# Nanobody variants against a Trichococcus flavodoxin-like protein

The target is a flavodoxin-like domain-containing protein from Trichococcus.

Target sequence: MEIGIIVHSLTGNTLSVAERLQERLAADGHDVEIEQIKTIGEENTNENNSANIKLKSYPDPQAHDLLIIAGPVRGASASPVLKHYFSQVGQFENKPTLLFVTEFFPFPWMGGKNALKQMTALCEEHGADVIGSGVINWKNPRRERQIEDLLQQFSELAARMDQKIK

Starting nanobody, numbered sequentially along the chain: QLQLVESGGGLVQPGGSLRLSCEASGFTFSSYPMGWYRQAPGKQRELVAFIFRDGRGGYADSVKGRFTISRDNAKNTVYLQMNSLRPEDTAIYYCAAFKVIGDEYTLYWGKGTPVTVSS

Folding the sequences together gives this model.
């Protein structure tokens, strides 16, 4: 099936996980596209606020059969860049959606779980069907296991959705 | 300059409760995530509770449902309410401030307050 990965990445950590996921899902036989969200301008603020953010492009959340949305955790919350993206796109009713975040703190209860809660709510407000999610903790000694578990989980969920074929 | 002073530790029976306090000075308290670590004899120091600057927090599985972290930004104080205490909670408890710089952080520690859970 066609899978779109919409990713915001500041330091490359989120993007590197997205690239490993693309490789895994392509090996599974899916057609996978990564669409990186990038801001216009050099505004580099550590605020949890999406005001005044502008993006170079706004990927269409309906362009693929399965949507994956990913970004870094900022201030125990979803990325302001992703919040802005959601404020600018239309509805994507019943779109099967997977979510992941990366954070530098070592445990998911240090902000990552809350960021996923926010992203899930935003997706559901746009009519999406969120079918799975995960947190990658960059400072966790078992980070590679977290990534492998995410790859396996998303591979299985994508295969289940592919069998349903809409 | 940055100081963290813990209090409220002591001896308590199993099933009992204690409230730890940590008073902060020398920095803008409301801007820092805070946490509580503990170190049992012969063990490594472990993070048991974390609270972000807006009051949202989380817990290690070993204390979830029994411990509650909170903060009072007006008093520059972070608290740990410890209920249903068990002998395995015996440790020195340390308040910590997380100084976030970019995508990294540095920990600042208090001197610790001992907690003993024993008959």
């Amino acid at each position: 099936m066609e899978i779109g990965i919409i990713v915001h990445s500041l330091t490359g950590n989120t993007l590197s996980v997205a690239e490993r996921l693309q490789e895994r899902l392509a090996a599974d036989g899916h057609d996978v596209e990564i669409e990186q969200i990038k801001t216009i301008g050099e505004e580099n603020t550590n605020e949890n606020n999406s005001a005044n953010i502008k993006l170079k492009s706004y990927p269409d959340p309906q362009a693929h059969d399965l949507l994956i949305i990913a970004g870094p955790v900022r201030g125990a919350s979803a990325s302001p860049v992703l919040k802005h993206y959601f404020s600018q796109v239309g509805q994507f009713e019943n779109k099967p959606t997977l979510l992941f975040v990366t954070e530098f703190f070592p445990f998911p209860w240090m902000g990552g779980k809350n960021a996923l809660k926010q992203m899930t709510a935003l997706c559901e407000e746009h009519g999406a069907d969120v079918i799975g999610s995960g947190v990658i903790n960059w400072k966790n000694p078992r980070r590679e296991r977290q990534i492998e578990d995410l790859l396996q989980q998303f591979s299985e969920l994508a295969a289940r959705m592919d069998q349903k074929i809409k | 300059q940055l100081q963290l002073v813990e209090s409220g530790g002591g001896l308590v029976q199993p099933g009992g409760s204690l409230r730890l306090s940590c008073e902060a000075s020398g920095f803008t308290f409301s801007s820092y995530p805070m946490g509580w670590y503990r170190q049992a004899p012969g063990k490594q120091r472990e993070l048991v509770a974390f609270i972000f600057r807006d009051g949202r927090g989380g817990y290690a599985d070993s204390v979830k449902g029994r411990f509650t972290i909170s903060r009072d930004n007006a008093k520059n104080t972070v608290y740990l309410q410890m209920n249903s205490l068990r002998p395995e909670d015996t440790a020195i408890y340390y308040c910590a401030a997380f100084k976030v710089i970019g995508d990294e952080y540095t920990l600042y520690w208090g001197k610790g307050t001992p907690v003993t859970v024993s008959s």

All structures and binding changes here are computed, not measured, and reflect how a structure prediction model rates each variant's interface.

## The CDR3 and CDR2 loops

The first variant, F98W/D103E, enlarges an aromatic side chain and lengthens an acidic one in the binder's CDR3. What F98 and D103 touch is unknown, because the model cannot place the starting design on the target with confidence. The variant is predicted to bind worse than the start. Its own placement is also uncertain, so no contact explains the loss.

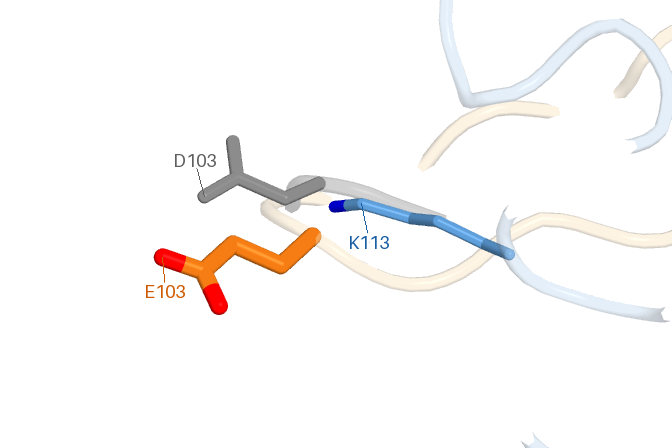
D103E is shown near target K113 with the old binder laid onto the new pose, the old side chain gray, the new one orange and target residues blue. The close-ups each come from a single predicted structure, whose polar contacts are dashed; the description keeps to bonds found in a majority of the models.

D103Y/Y105K, also made in the starting design, trades a CDR3 acid for an aromatic ring and a nearby ring for a positive charge. Neither original residue has a known partner. Together the replacements are predicted to impair binding. The docking remains unreliable, and the effects of charge and shape cannot be separated.

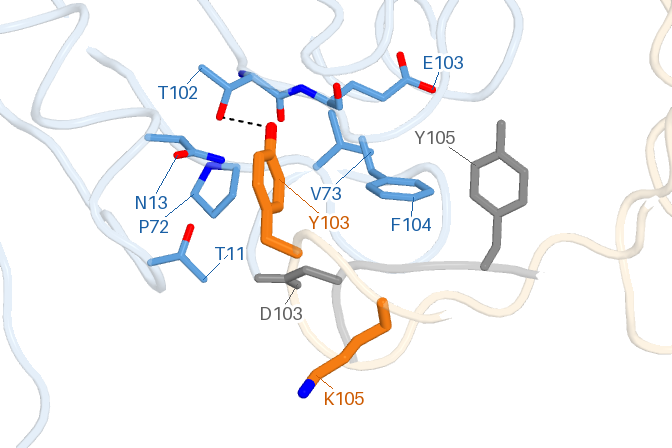
D103Y/Y105K is shown with target residues including T11, N13, E103 and F104.

F50A cuts a phenylalanine in the binder's CDR2, whose contacts are likewise undefined, down to a methyl group. This variant is predicted to bind worse than the start and has no dependable pose. Losing a large nonpolar surface is a plausible cost, though the ring could be supporting either the interface or the nanobody itself.

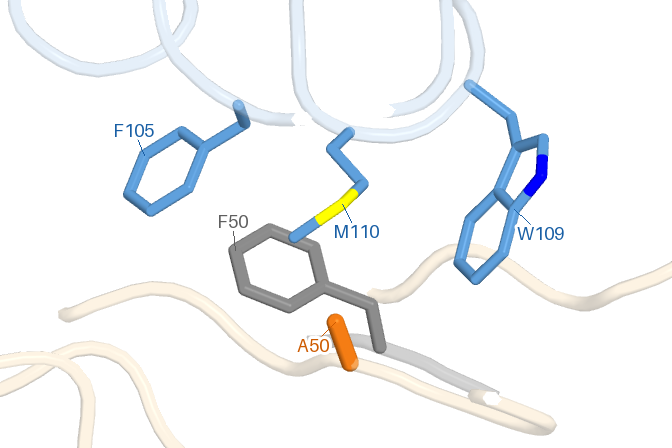
F50A is shown with target F105, W109 and M110.

Further along CDR2, G57I/G58V puts branched hydrophobic side chains on two glycines with no established contacts. The pair is predicted to impair binding, and the complex stays ill defined. Glycine allows backbone shapes that isoleucine and valine resist, so the loop may lose freedom it needs.

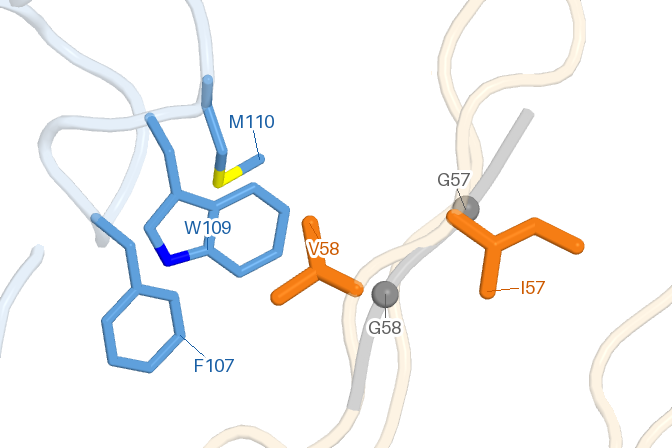
G57I/G58V is shown with target F107, W109 and M110, with the old binder laid onto the new pose.

G58Q changes just one of those glycines, giving it a flexible polar side chain. The result is predicted to bind worse than the start. There is no trustworthy geometry to inspect, but one reading of both glycine variants is that binder position 58 tolerates a side chain poorly.

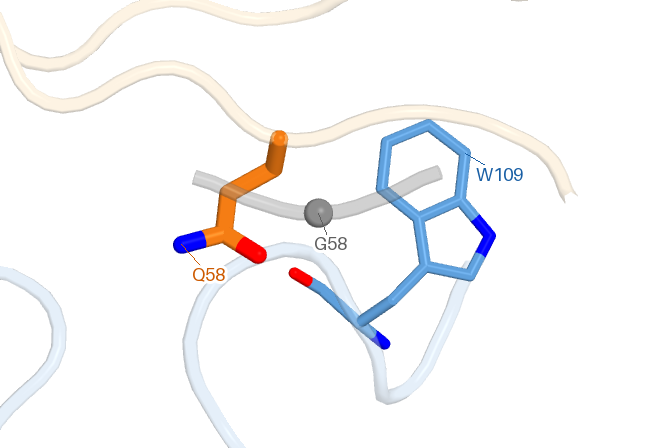
G58Q is shown with target W109.

Back in CDR3, F98I keeps the position hydrophobic but exchanges the ring, whose partners are still unknown, for a smaller branched group. This replacement is predicted to impair binding. The model again leaves the placement open, although the result suggests that nonpolar character alone is not enough here.

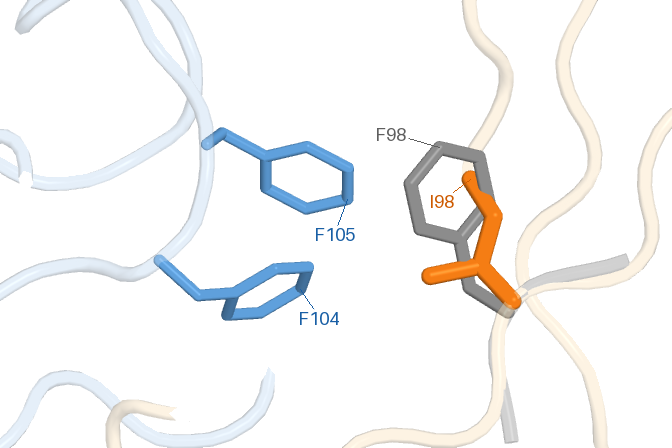
F98I is shown with target F104 and F105, with the old binder superimposed on the new pose.

Y59F/F98L removes a hydroxyl from CDR2 and puts leucine in place of the same CDR3 ring. Neither old side chain can be assigned a contact. The variant is predicted to bind worse, with no reliable docking, and the start remains the best design so far. Every variant that replaces binder F98 loses ground, which hints at a preference for phenylalanine, but only F98I tests the position alone.

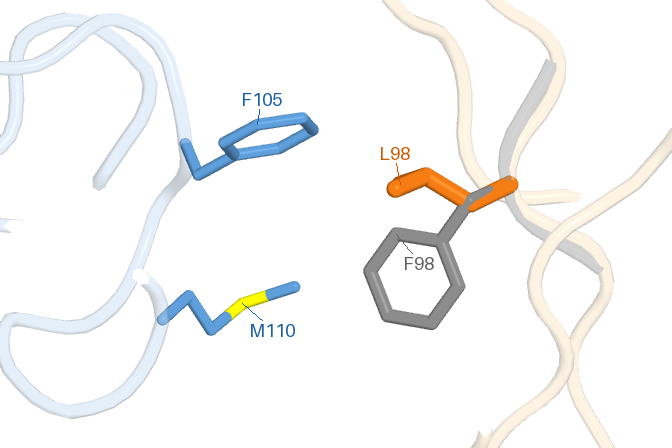
F98L is shown with target F105 and M110, with the old binder laid onto the new pose.

F50V replaces the CDR2 ring at position 50, still without defined partners, while keeping more bulk than alanine does. It is predicted to impair binding and leaves the pose unresolved. Since both smaller side chains fall short, the size or flat face of phenylalanine probably matters.

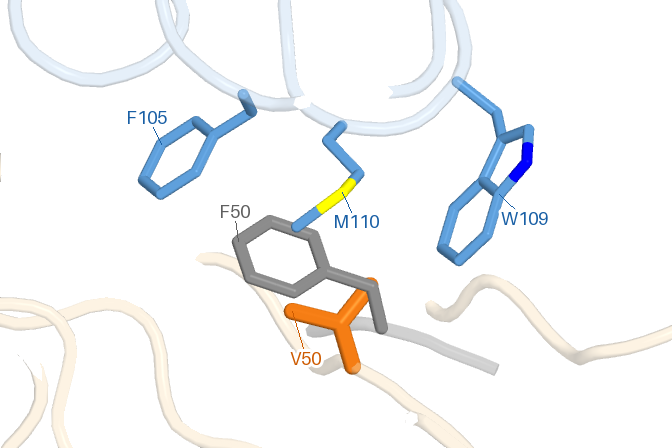
F50V is shown with target F105, W109 and M110.

## The middle and far end of CDR2

R56I exchanges a long, positively charged binder side chain, whose contacts in the start are uncertain, for a compact hydrophobic one. The variant is predicted to bind better and becomes the best design so far. The model now places the nanobody confidently, with I56 resting against target A76. An alanine methyl group offers nothing to balance a charge, so isoleucine is likely the more suitable neighbour.

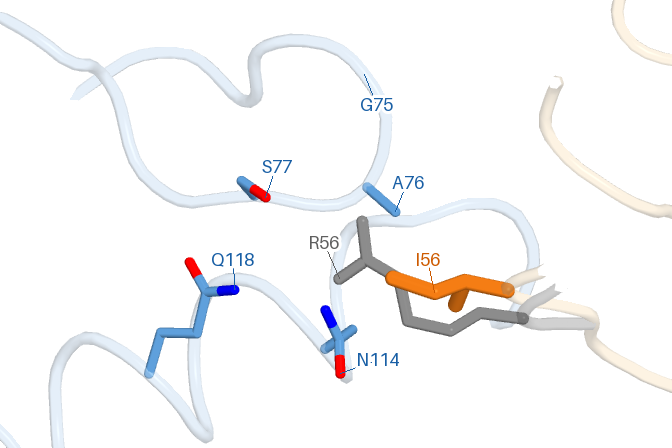
R56I is shown with target G75, A76, S77, N114 and Q118.

With I56 carried forward, Y59L replaces a binder tyrosine that only grazes target W109. Predicted binding is essentially unchanged, and the replacement is not kept. Leucine makes the same glancing contact, which suggests that the tyrosine's ring and hydroxyl add little in this setting.

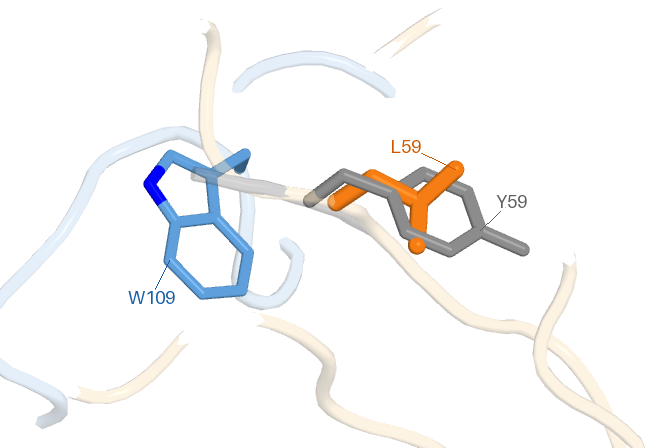
Y59L is shown with target W109.

F52Q/Y59L combines that leucine with a glutamine at binder position 52. In the best design so far, F52 lies against target G75, A76, F105, M110 and G111, while Y59 brushes target W109. The combination is predicted to improve binding, and both replacements are carried forward.

Q52 gives up target F105, M110 and G111, but stays against G75 and A76 and forms a hydrogen bond to the G75 backbone. L59 remains marginal, and elsewhere binder D103 gains a backbone hydrogen bond to target K139. Because Y59L alone makes little difference, F52Q is the likely source of the gain. Its amide can satisfy exposed loop backbone in a way that a phenyl ring cannot.

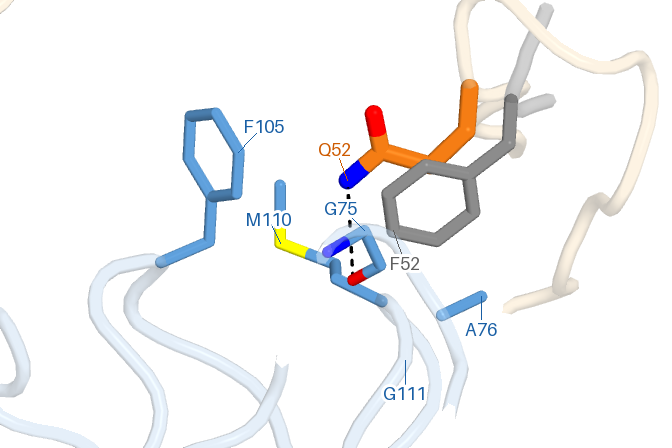
F52Q is shown with target G75, A76, F105, M110 and G111.

D54N/L59V neutralizes a binder aspartate that has no consistent target contact and shortens the leucine at the edge of target W109. This variant is predicted to bind far better, making it the best design so far.

N54 now hydrogen bonds to the backbone of target G75, while binder Q52 loses its own bond there. V59 still hardly reaches W109. Binder R53 gains a salt bridge with target E47, and binder K64 no longer sits near the like charge of target K113. Asparagine can donate a hydrogen bond where aspartate cannot, and removing a negative charge may ease the approach to E47. That makes D54N an attractive explanation, but neither replacement is tested alone, so the credit belongs to the pair.

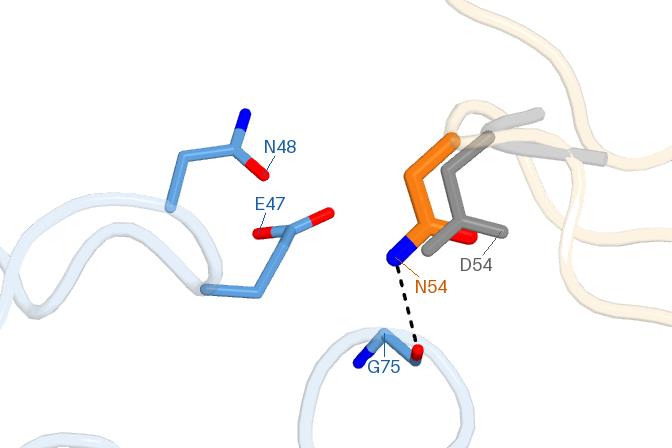
D54N is shown with target E47, N48 and G75.

G58D/V59Y adds an acid at binder position 58 and returns tyrosine to 59. Both outgoing residues only skim target W109. The replacements are predicted to impair binding severely and are set aside.

D58 presses against W109 and forms a salt bridge with target K113, while Y59 stays peripheral. However, binder Q52 loses its packing against target G75, N54 loses its hydrogen bond to that residue, and I56 leaves target A76. Binder K64 is also close to K113 again. The new contacts seem to come at the expense of a more valuable fit on the target loop. This agrees with the other losses on replacing G58, although V59Y may share the blame.

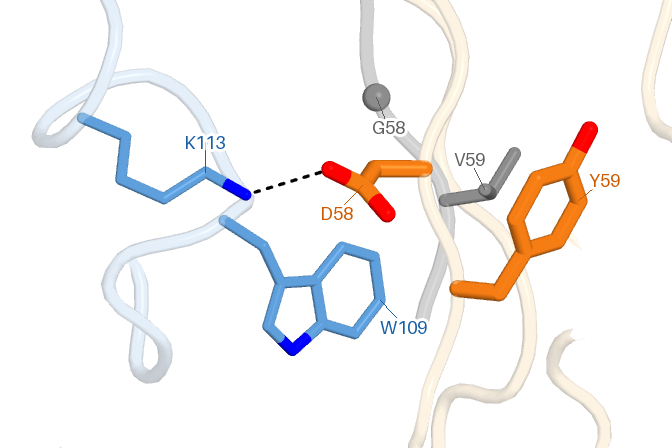
G58D/V59Y is shown with target W109 and K113.

Q52F/V59Y restores two of the starting aromatics, replacing the glutamine that sits against target G75 and A76 and the valine that grazes target W109. The variant is predicted to bind much worse than the best design so far.

F52 covers G75 and A76 and extends to target M110 and G111, while Y59 makes little contact. Meanwhile binder N54 loses its hydrogen bond to G75, binder V100 comes off target F105, and binder D103 loses its backbone bond to target K139. The larger ring at 52 may shift how both binder loops sit. V59Y is common to this loss and the previous one, however, so an indirect effect from position 59 remains possible.

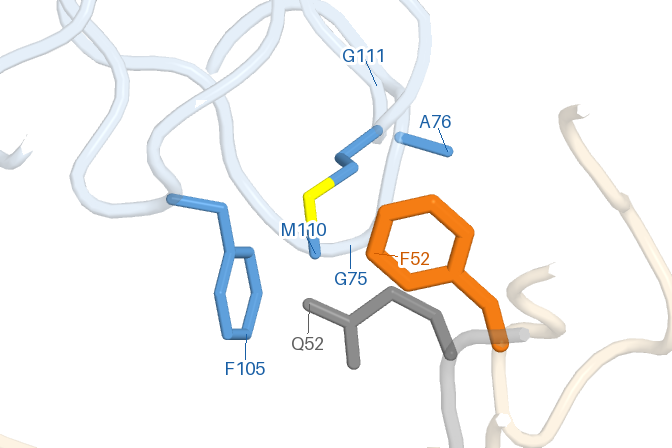
Q52F is shown with target G75, A76, F105, M110 and G111.

## Charged contacts and the hydrophobic patch

R53N replaces the binder arginine that forms a salt bridge with target E47. The variant is predicted to bind about as well as the best design so far, which keeps its arginine. N53 finds no lasting partner on the target. The salt bridge therefore appears dispensable, perhaps because the attraction barely repays the cost of drawing two charges out of water.

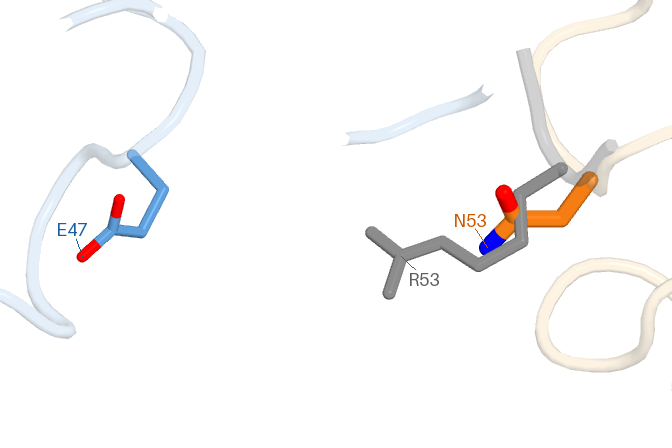
R53N is shown with target E47.

F50P/D103N alters CDR2 and CDR3 together. Binder F50 nestles against target F105, W109 and M110, and binder D103 makes a backbone hydrogen bond to target K139. These replacements are predicted to impair binding greatly, and the model can no longer settle on a placement. Proline removes the ring and constrains the backbone, so damage at position 50 would fit the results for alanine and valine. A contribution from D103N cannot be excluded, since the other variants that change D103 also fare worse.

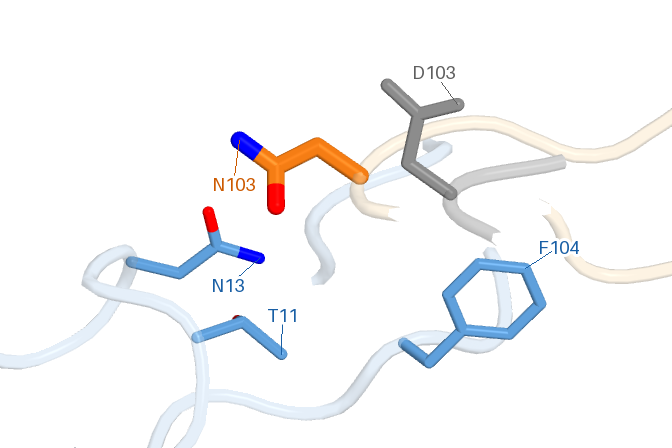
D103N is shown with target T11, N13 and F104.

## The whole interface

The best design overall carries F52Q/D54N/R56I/Y59V. It is predicted to bind far better than the start, and its interface is modelled with confidence.

Final nanobody: QLQLVESGGGLVQPGGSLRLSCEASGFTFSSYPMGWYRQAPGKQRELVAFIQRNGIGGVADSVKGRFTISRDNAKNTVYLQMNSLRPEDTAIYYCAAFKVIGDEYTLYWGKGTPVTVSS

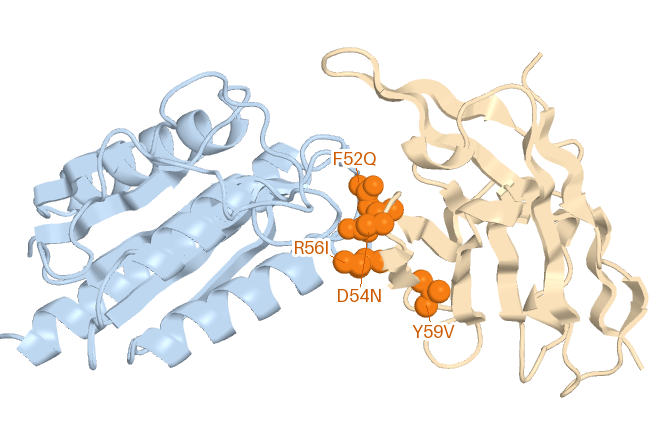
The whole final complex is shown with the target pale blue, the binder pale orange and the side chains that differ from the start as orange spheres.

The predictions favor a binder that covers the target's hydrophobic loop, from F104 to M110, with aromatic and aliphatic side chains. Binder F50 and F98 both meet target F105 and M110, and every variant that replaces either is predicted to bind worse. From the framework, binder L47 contacts target F107, W109 and M110, and binder A60 contacts W109. In CDR3, V100 and Y105 lie against target F104 and F105, with the tyrosine also reaching target P106 and K139. That lysine makes a salt bridge with binder E104 and a backbone hydrogen bond with binder D103. Support for L47, A60, V100 and E104 comes from modelled contacts alone.

At target G75 and A76, the predictions favor neutral amides beside a compact hydrophobic group: binder Q52 for packing, N54 for a hydrogen bond to the target backbone, and I56 against the alanine. Binder position 53 accepts either arginine or asparagine. Position 59 makes little direct contact, but valine is the safest choice because it belongs to the best combination.

The predictions argue against shrinking binder F50, replacing F98 or G58, and returning to a ring at 52 or arginine at 56. They also disfavor extra packing or a new salt bridge when it costs CDR2 its fit against target G75 and A76.